# Designing a nanobody against a carboxypeptidase regulatory-like domain protein

The target is a carboxypeptidase regulatory-like domain-containing protein from Planctomycetia.

Target sequence: MTSCKYNPGLLSLLAILAVSALGCAEEDYGDLGKVTGVVTMDGQPYPGAMITFTPSEGRPSKGITDQSGNYELIYIRDTKGAEPGQHRVMITTVPPDQPDNYSGPKFKDPIPSKYNLRSELTENVVLGPNEFNFDLKK

Starting nanobody, numbered sequentially along the chain: QLQLVESGGGLVQAGGSMRLSCAASGTTDNYLFGWHRQAPGKQRELVAKIAYGYILYDDSVKGRFTISRDNTKNTVYLQMNSLKVEDTAVYYCAAVDIDNLDKTYWGQGTQVTVSS

Predicted structure:
């Protein structure tokens, strides 16, 4: 089932039955839910976080936050979204790239284990749009 | 073992444009990609990262550089517009397997020289 945003400002007679429903900016996610959101740490945008949604069965979906802390999940290659159903959510920091001759300190992920490897976060993905925001606390 | 080969560098006048390419020896599906650069006498620094649909830029290049990828060619690009003399550097492609974040694969680099 697809849905469209209708623009009610058009006069119906002058629209020439221009099927504005066909012109809606509808993104086809097929059998996947669209998942977006924001990650913050103590209220501040957290860039470079990797968000992994892992279903009980099936393929995980992953996203990485941008400079504003925004992410969108990718299922596989260029296919966006996540499988419908319950997911365990793990949030980790993408470590810095380091040259082969790096001898400095090892990267320590600032994200607490309760959101990280030992995450207790869960979310339910539905068909259509989903927005899941995470405000992480140290 | 993933191998990366950069190309497209050279000499360009300030204000000009150039596109760098990073060809990967295998599928790029599960990799984060980035471009780094190292100017003479400076440390290697991040320029841009791309992972699926998410892109990060260093503030110094935001609005001028665009990172992109073509999965059918296993290639990552850096489109550089409005080039400045301070963009002069060796540019390196980097890739990280999302499932093994301890290993970074680096290319050998391509020189970009911006003349005034």

All structures and binding effects here are computed predictions, not experimental measurements.

## K49F and Y52V

Is predicted binding tighter or looser after K49F and Y52V?

Result: Far looser. In the binder's CDR2, Lys49 grazes target Val94, Pro95 and Asp97, while the binder's Tyr52 rests against target Ile74. The mutant cannot be placed reliably, and neither change can be blamed alone. The starting design remains the incumbent, the best so far.

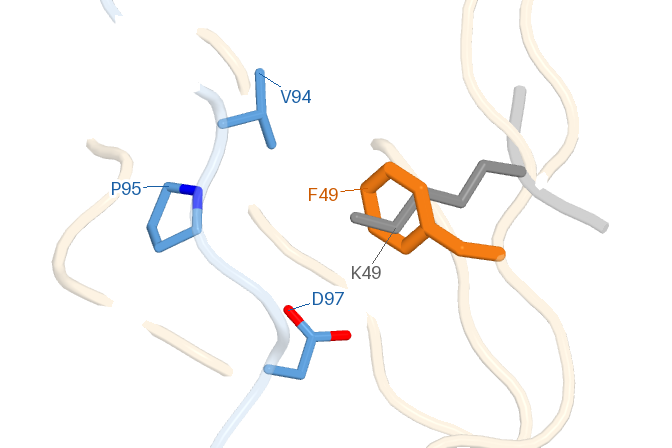
K49F, with the old side chain gray, the new one orange, and target Val94, Pro95 and Asp97 blue. These views use one predicted model apiece and draw its polar contacts as dashes; the text goes by what most predictions agree on, which may be fewer bonds.

## L32V and I55T

Does modelled binding survive L32V and I55T intact?

Result: No, it weakens. CDR1's Leu32 lies against target Ile64 and Val94, while CDR2's Ile55 only brushes target Asp66. A shorter valine might reach that hydrophobic surface poorly, but the mutant's position is too uncertain to tell. Both changes are dropped.

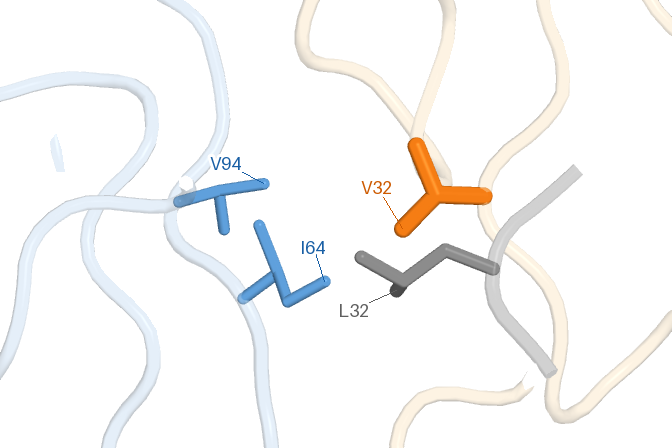
L32V beside target Ile64 and Val94.

## V96R

Is the V96R mutant predicted to bind at least as well as the incumbent?

Result: Yes, it surpasses it. CDR3's Val96 hardly reaches target Asp97. The longer, positively charged arginine forms a salt bridge with that acid and a hydrogen bond to the backbone of target Pro95, which probably explains the gain. V96R is carried forward.

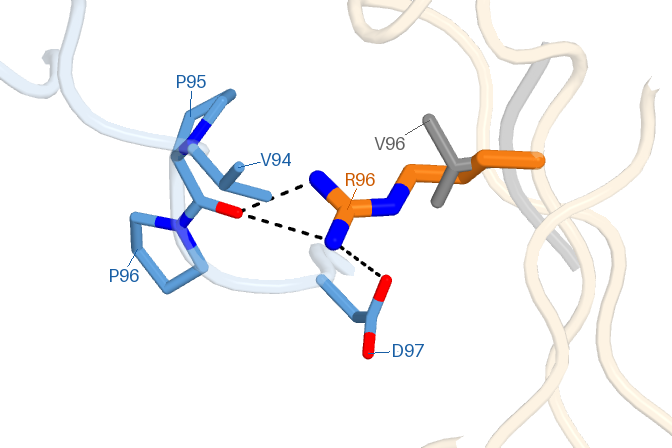
V96R beside target Val94, Pro95, Pro96 and Asp97.

## I98V

Does I98V compromise predicted binding relative to the incumbent?

Result: No, it roughly matches it. CDR3's Ile98 leans on target Met50 and Lys62. The smaller valine keeps the Met50 contact and meets Lys62 through a hydrogen bond from its own backbone, apparently an even trade. The incumbent keeps isoleucine.

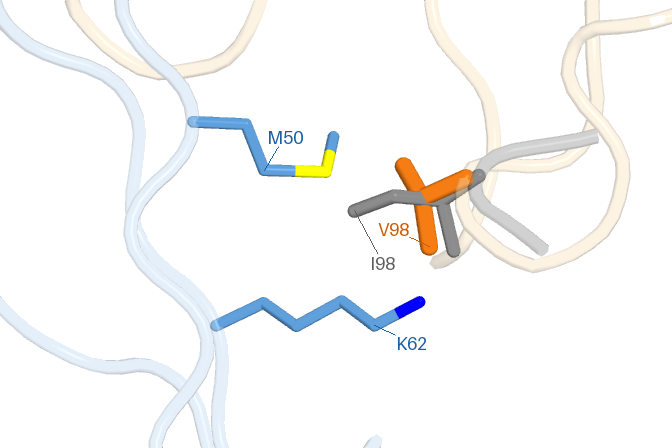
I98V beside target Met50 and Lys62.

## R96I and L101V

Is the mutant with R96I and L101V expected to bind less well than the incumbent?

Result: Yes, far less well. Isoleucine at binder position 96 still touches target Asp97, but cannot form the salt bridge or the hydrogen bond to target Pro95. At CDR3 position 101, valine contacts that proline as leucine does, so losing arginine is the likelier cause. Neither change is kept.

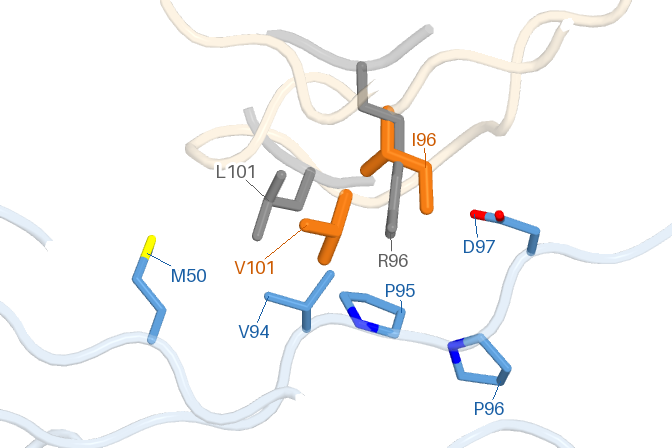
R96I and L101V with target Met50, Pro95 and Asp97.

## Y54R

Tighter or looser predicted binding after Y54R?

Result: Neither, really. CDR2's Tyr54 lies along target Ile64, Thr65 and Asp66, hydrogen-bonding to the backbone of Thr65 and Asp66. Arginine gives up those bonds but contacts target Ile64, Asp66 and Tyr71, while the backbone of binder Tyr57 bonds to target Gln67. Gains and losses seem to cancel, and the incumbent stays.

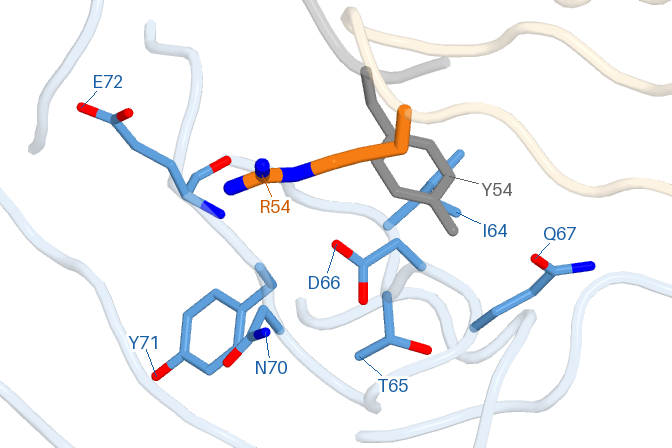
Y54R with target Ile64, Thr65, Asp66 and Tyr71.

## L32Y and R96F

Does computed binding survive L32Y and R96F intact?

Result: No, it weakens greatly. Aromatic rings replace binder Leu32, which touches target Ile64, and binder Arg96, which bonds to target Pro95 and Asp97. Phenylalanine cannot supply arginine's charge, but without a dependable structure for the mutant the cause remains open. The pair is discarded.

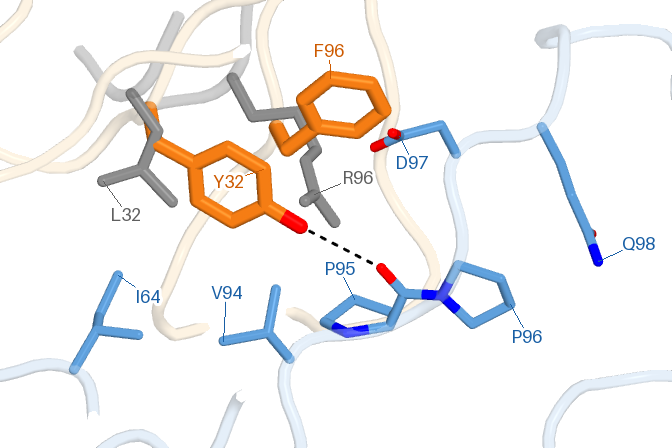
L32Y and R96F with target Ile64, Val94, Pro95 and Asp97.

## L32F

I need a binder at least as good as the incumbent. Is the L32F mutant predicted to clear that bar?

Result: Yes, it roughly matches it. Phenylalanine keeps leucine's contact with target Ile64 and also reaches target Val94, while binder Arg96 settles against target Pro95. This hydrophobic patch seems to accept a ring without rewarding it. Leucine stays.

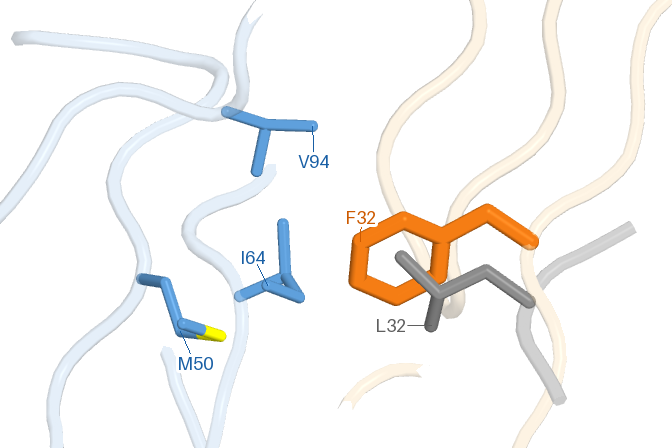
L32F beside target Met50, Ile64 and Val94.

## Y54T

Does Y54T compromise modelled binding?

Result: No, it is an improvement. Tyrosine's hydrogen bonds to the backbone of target Thr65 and Asp66 give way to a threonine bond to the backbone of target Ile64, with packing against Ile64 and Asp66 preserved. The backbone of binder Tyr57 now bonds to target Gln67, and binder Ala94 meets target Asp97. A compact hydroxyl-bearing side chain may fit this strand more closely than tyrosine or arginine. Y54T joins the incumbent.

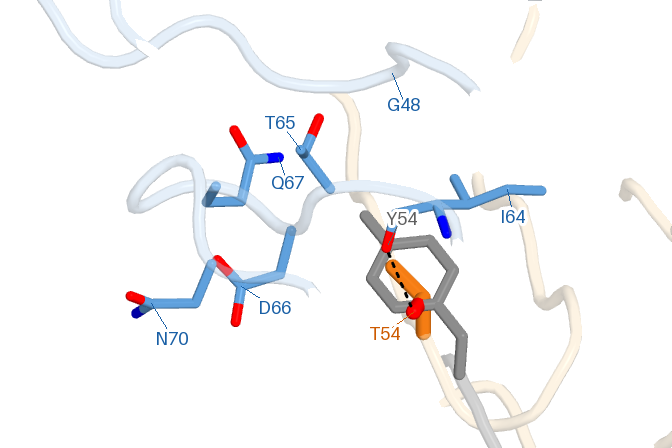
Y54T with target Ile64, Thr65, Asp66 and Gln67.

## I98V and T104L

Is the mutant with I98V and T104L predicted to bind less well than the incumbent?

Result: No, it binds better. Binder position 98 trades packing against target Met50 and Lys62 for a hydrogen bond from its backbone to that lysine. Further along CDR3, Leu104 rests on target Asp97 as threonine does, and binder Arg96 gains a bond to the backbone of target Pro96. Since I98V alone makes little difference in an earlier design, leucine is the likelier contributor. Both changes are kept.

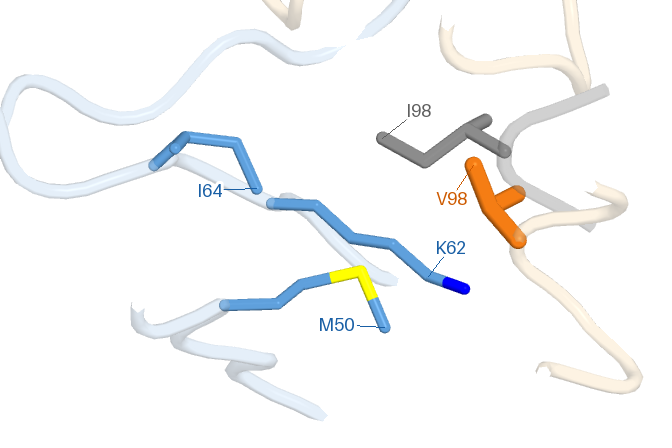
I98V with target Met50, Lys62 and Ile64.

## R96D and V98A

Is computed binding tighter or looser after R96D and V98A?

Result: Looser. Aspartate at binder position 96 forfeits arginine's salt bridge and backbone bonds, and puts a negative charge beside target Asp97, where repulsion is likely. Binder Ala98 only skims target Met50 and Lys62, without valine's backbone bond. Either change could contribute, and neither is adopted.

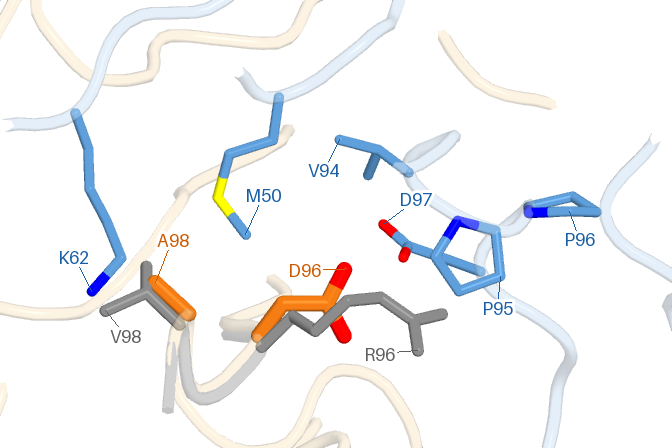
R96D and V98A with target Met50, Lys62 and Asp97.

## D99A and L101Y

Does predicted binding survive D99A and L101Y intact?

Result: Yes, essentially intact. Alanine at CDR3 position 99 loses the salt bridge to target Lys62. Binder Tyr101 gives up leucine's contact with target Met50, but keeps target Pro95, reaches Val94 and hydrogen-bonds to Thr92. The changes may offset each other, or both may matter little. The incumbent stands.

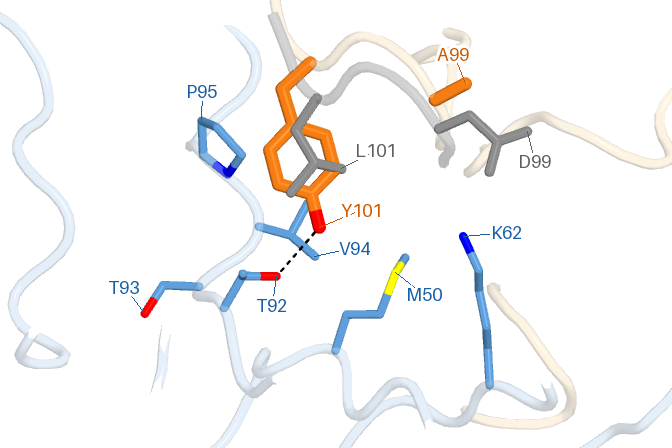
D99A and L101Y with target Lys62, Thr92, Val94 and Pro95.

## L104T

Is the L104T mutant expected to bind at least as well as the incumbent?

Result: No, it falls short. Threonine still touches target Asp97 and even adds a hydrogen bond to it. However, binder Arg96 loses its packing against target Pro95 and its bond to target Pro96, and binder Leu101 leaves target Met50. This reversal isolates the value of binder Leu104, which may help by positioning the rest of CDR3. Leucine is retained.

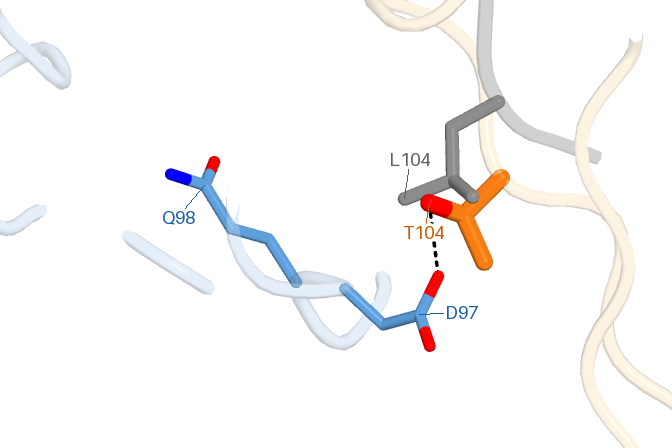
L104T beside target Asp97 and Gln98.

## R96V and L101S

Do R96V and L101S compromise predicted binding?

Result: Yes, severely. Binder Val96 scarcely reaches target Asp97 and makes none of arginine's bonds. The binder's small, polar Ser101 loses leucine's hold on target Met50 and Pro95. Polar and hydrophobic contacts vanish together, so their shares cannot be separated. The incumbent is unchanged.

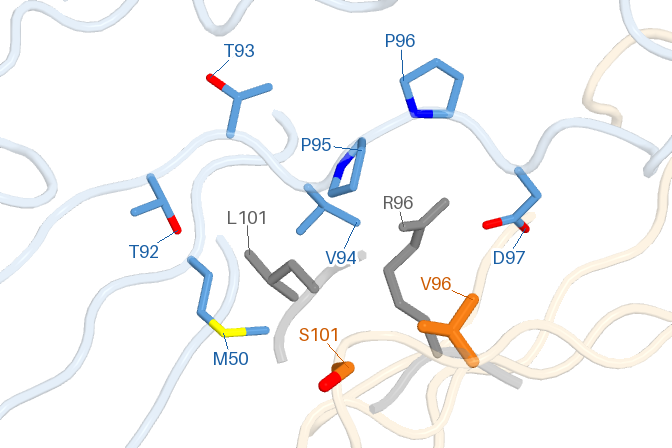
R96V and L101S with target Met50, Pro95, Pro96 and Asp97.

## A51F and D99N

Is the mutant with A51F and D99N modelled to bind less well than the incumbent?

Result: No, it binds better. In CDR2, Phe51 extends alanine's contact with target Ile64 to target Ile74. Binder Tyr52 shifts from target Lys62 and Ile64 to Arg77 and Asp78, while binder Asp29 loses its salt bridge to that arginine. Binder Asn99 replaces the salt bridge to target Lys62 with a hydrogen bond. Covering more hydrophobic surface may explain the gain, though neither change is tested alone. Both are carried forward.

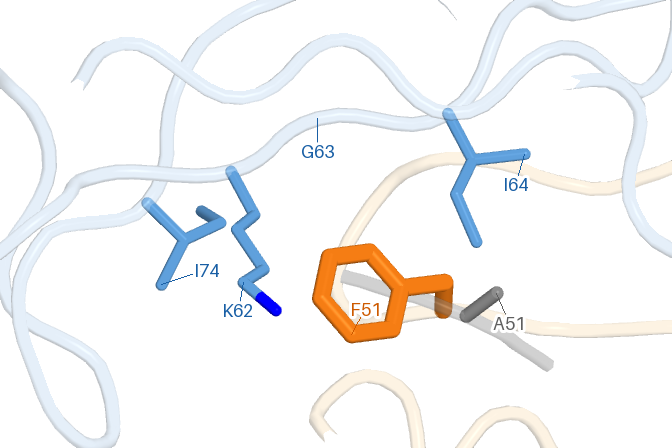
A51F with target Lys62, Gly63, Ile64 and Ile74.

## A94R

Tighter or looser predicted binding after A94R?

Result: Far looser. Binder Ala94, at the base of CDR3, makes only glancing contact with target Asp97. Arginine forms a salt bridge there, but the binder's framework loses contacts: Arg44 with target Pro99, and Trp106 with target Gln98 and Pro99. The added bulk may push this target loop off the framework. Alanine stays.

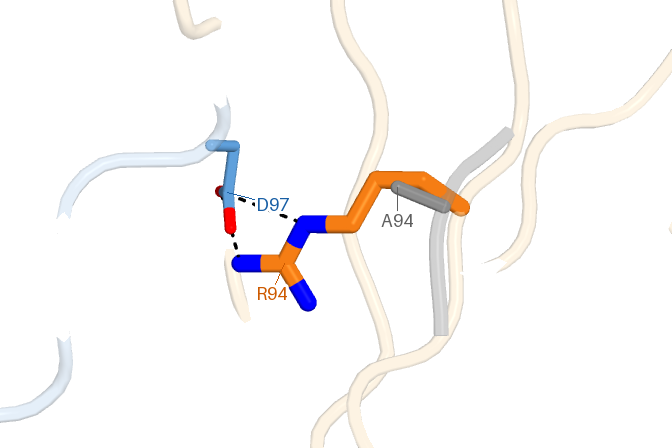
A94R beside target Asp97.

## What this target wants from a binder

The best design overall carries A51F, Y54T, V96R, I98V, D99N and T104L. It has a confidently modelled interface and is predicted to bind far better than the start.

Final sequence: QLQLVESGGGLVQAGGSMRLSCAASGTTDNYLFGWHRQAPGKQRELVAKIFYGTILYDDSVKGRFTISRDNTKNTVYLQMNSLKVEDTAVYYCAARDVNNLDKLYWGQGTQVTVSS

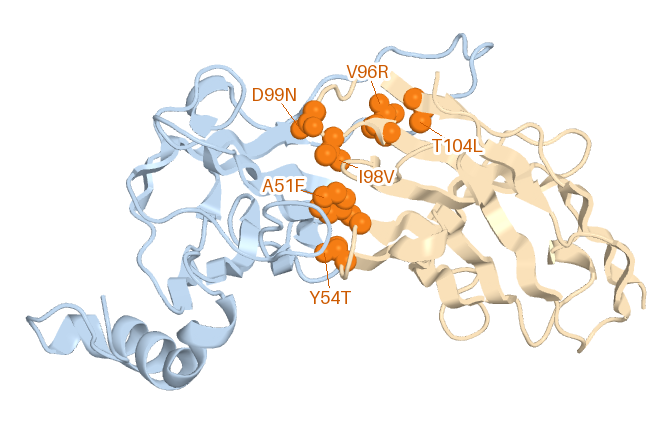
The final complex, target pale blue and binder pale orange, with side chains that differ from the start as orange spheres.

Against the target loop from Pro95 to Pro99, the predictions favor arginine at binder position 96, reaching both target Asp97 and the nearby backbone. They prefer leucine to threonine at binder position 104 and a small residue at 94. The binder's framework residues His36, Arg44 and Trp106 also hold this loop, though they are never varied.

Around target Met50, Lys62, Ile64 and Ile74, the favored binder offers a compact threonine at 54 and hydrophobic side chains at 32, 51, 98 and 101, with Tyr52 alongside. Its Phe51 and Asn99 are supported only as a pair, and a negative charge at 99 appears dispensable.

The predictions argue against crowding binder position 94 and against replacing Arg96, although each such replacement comes with another change. A new salt bridge or hydrogen bond is worth judging together with the contacts it displaces.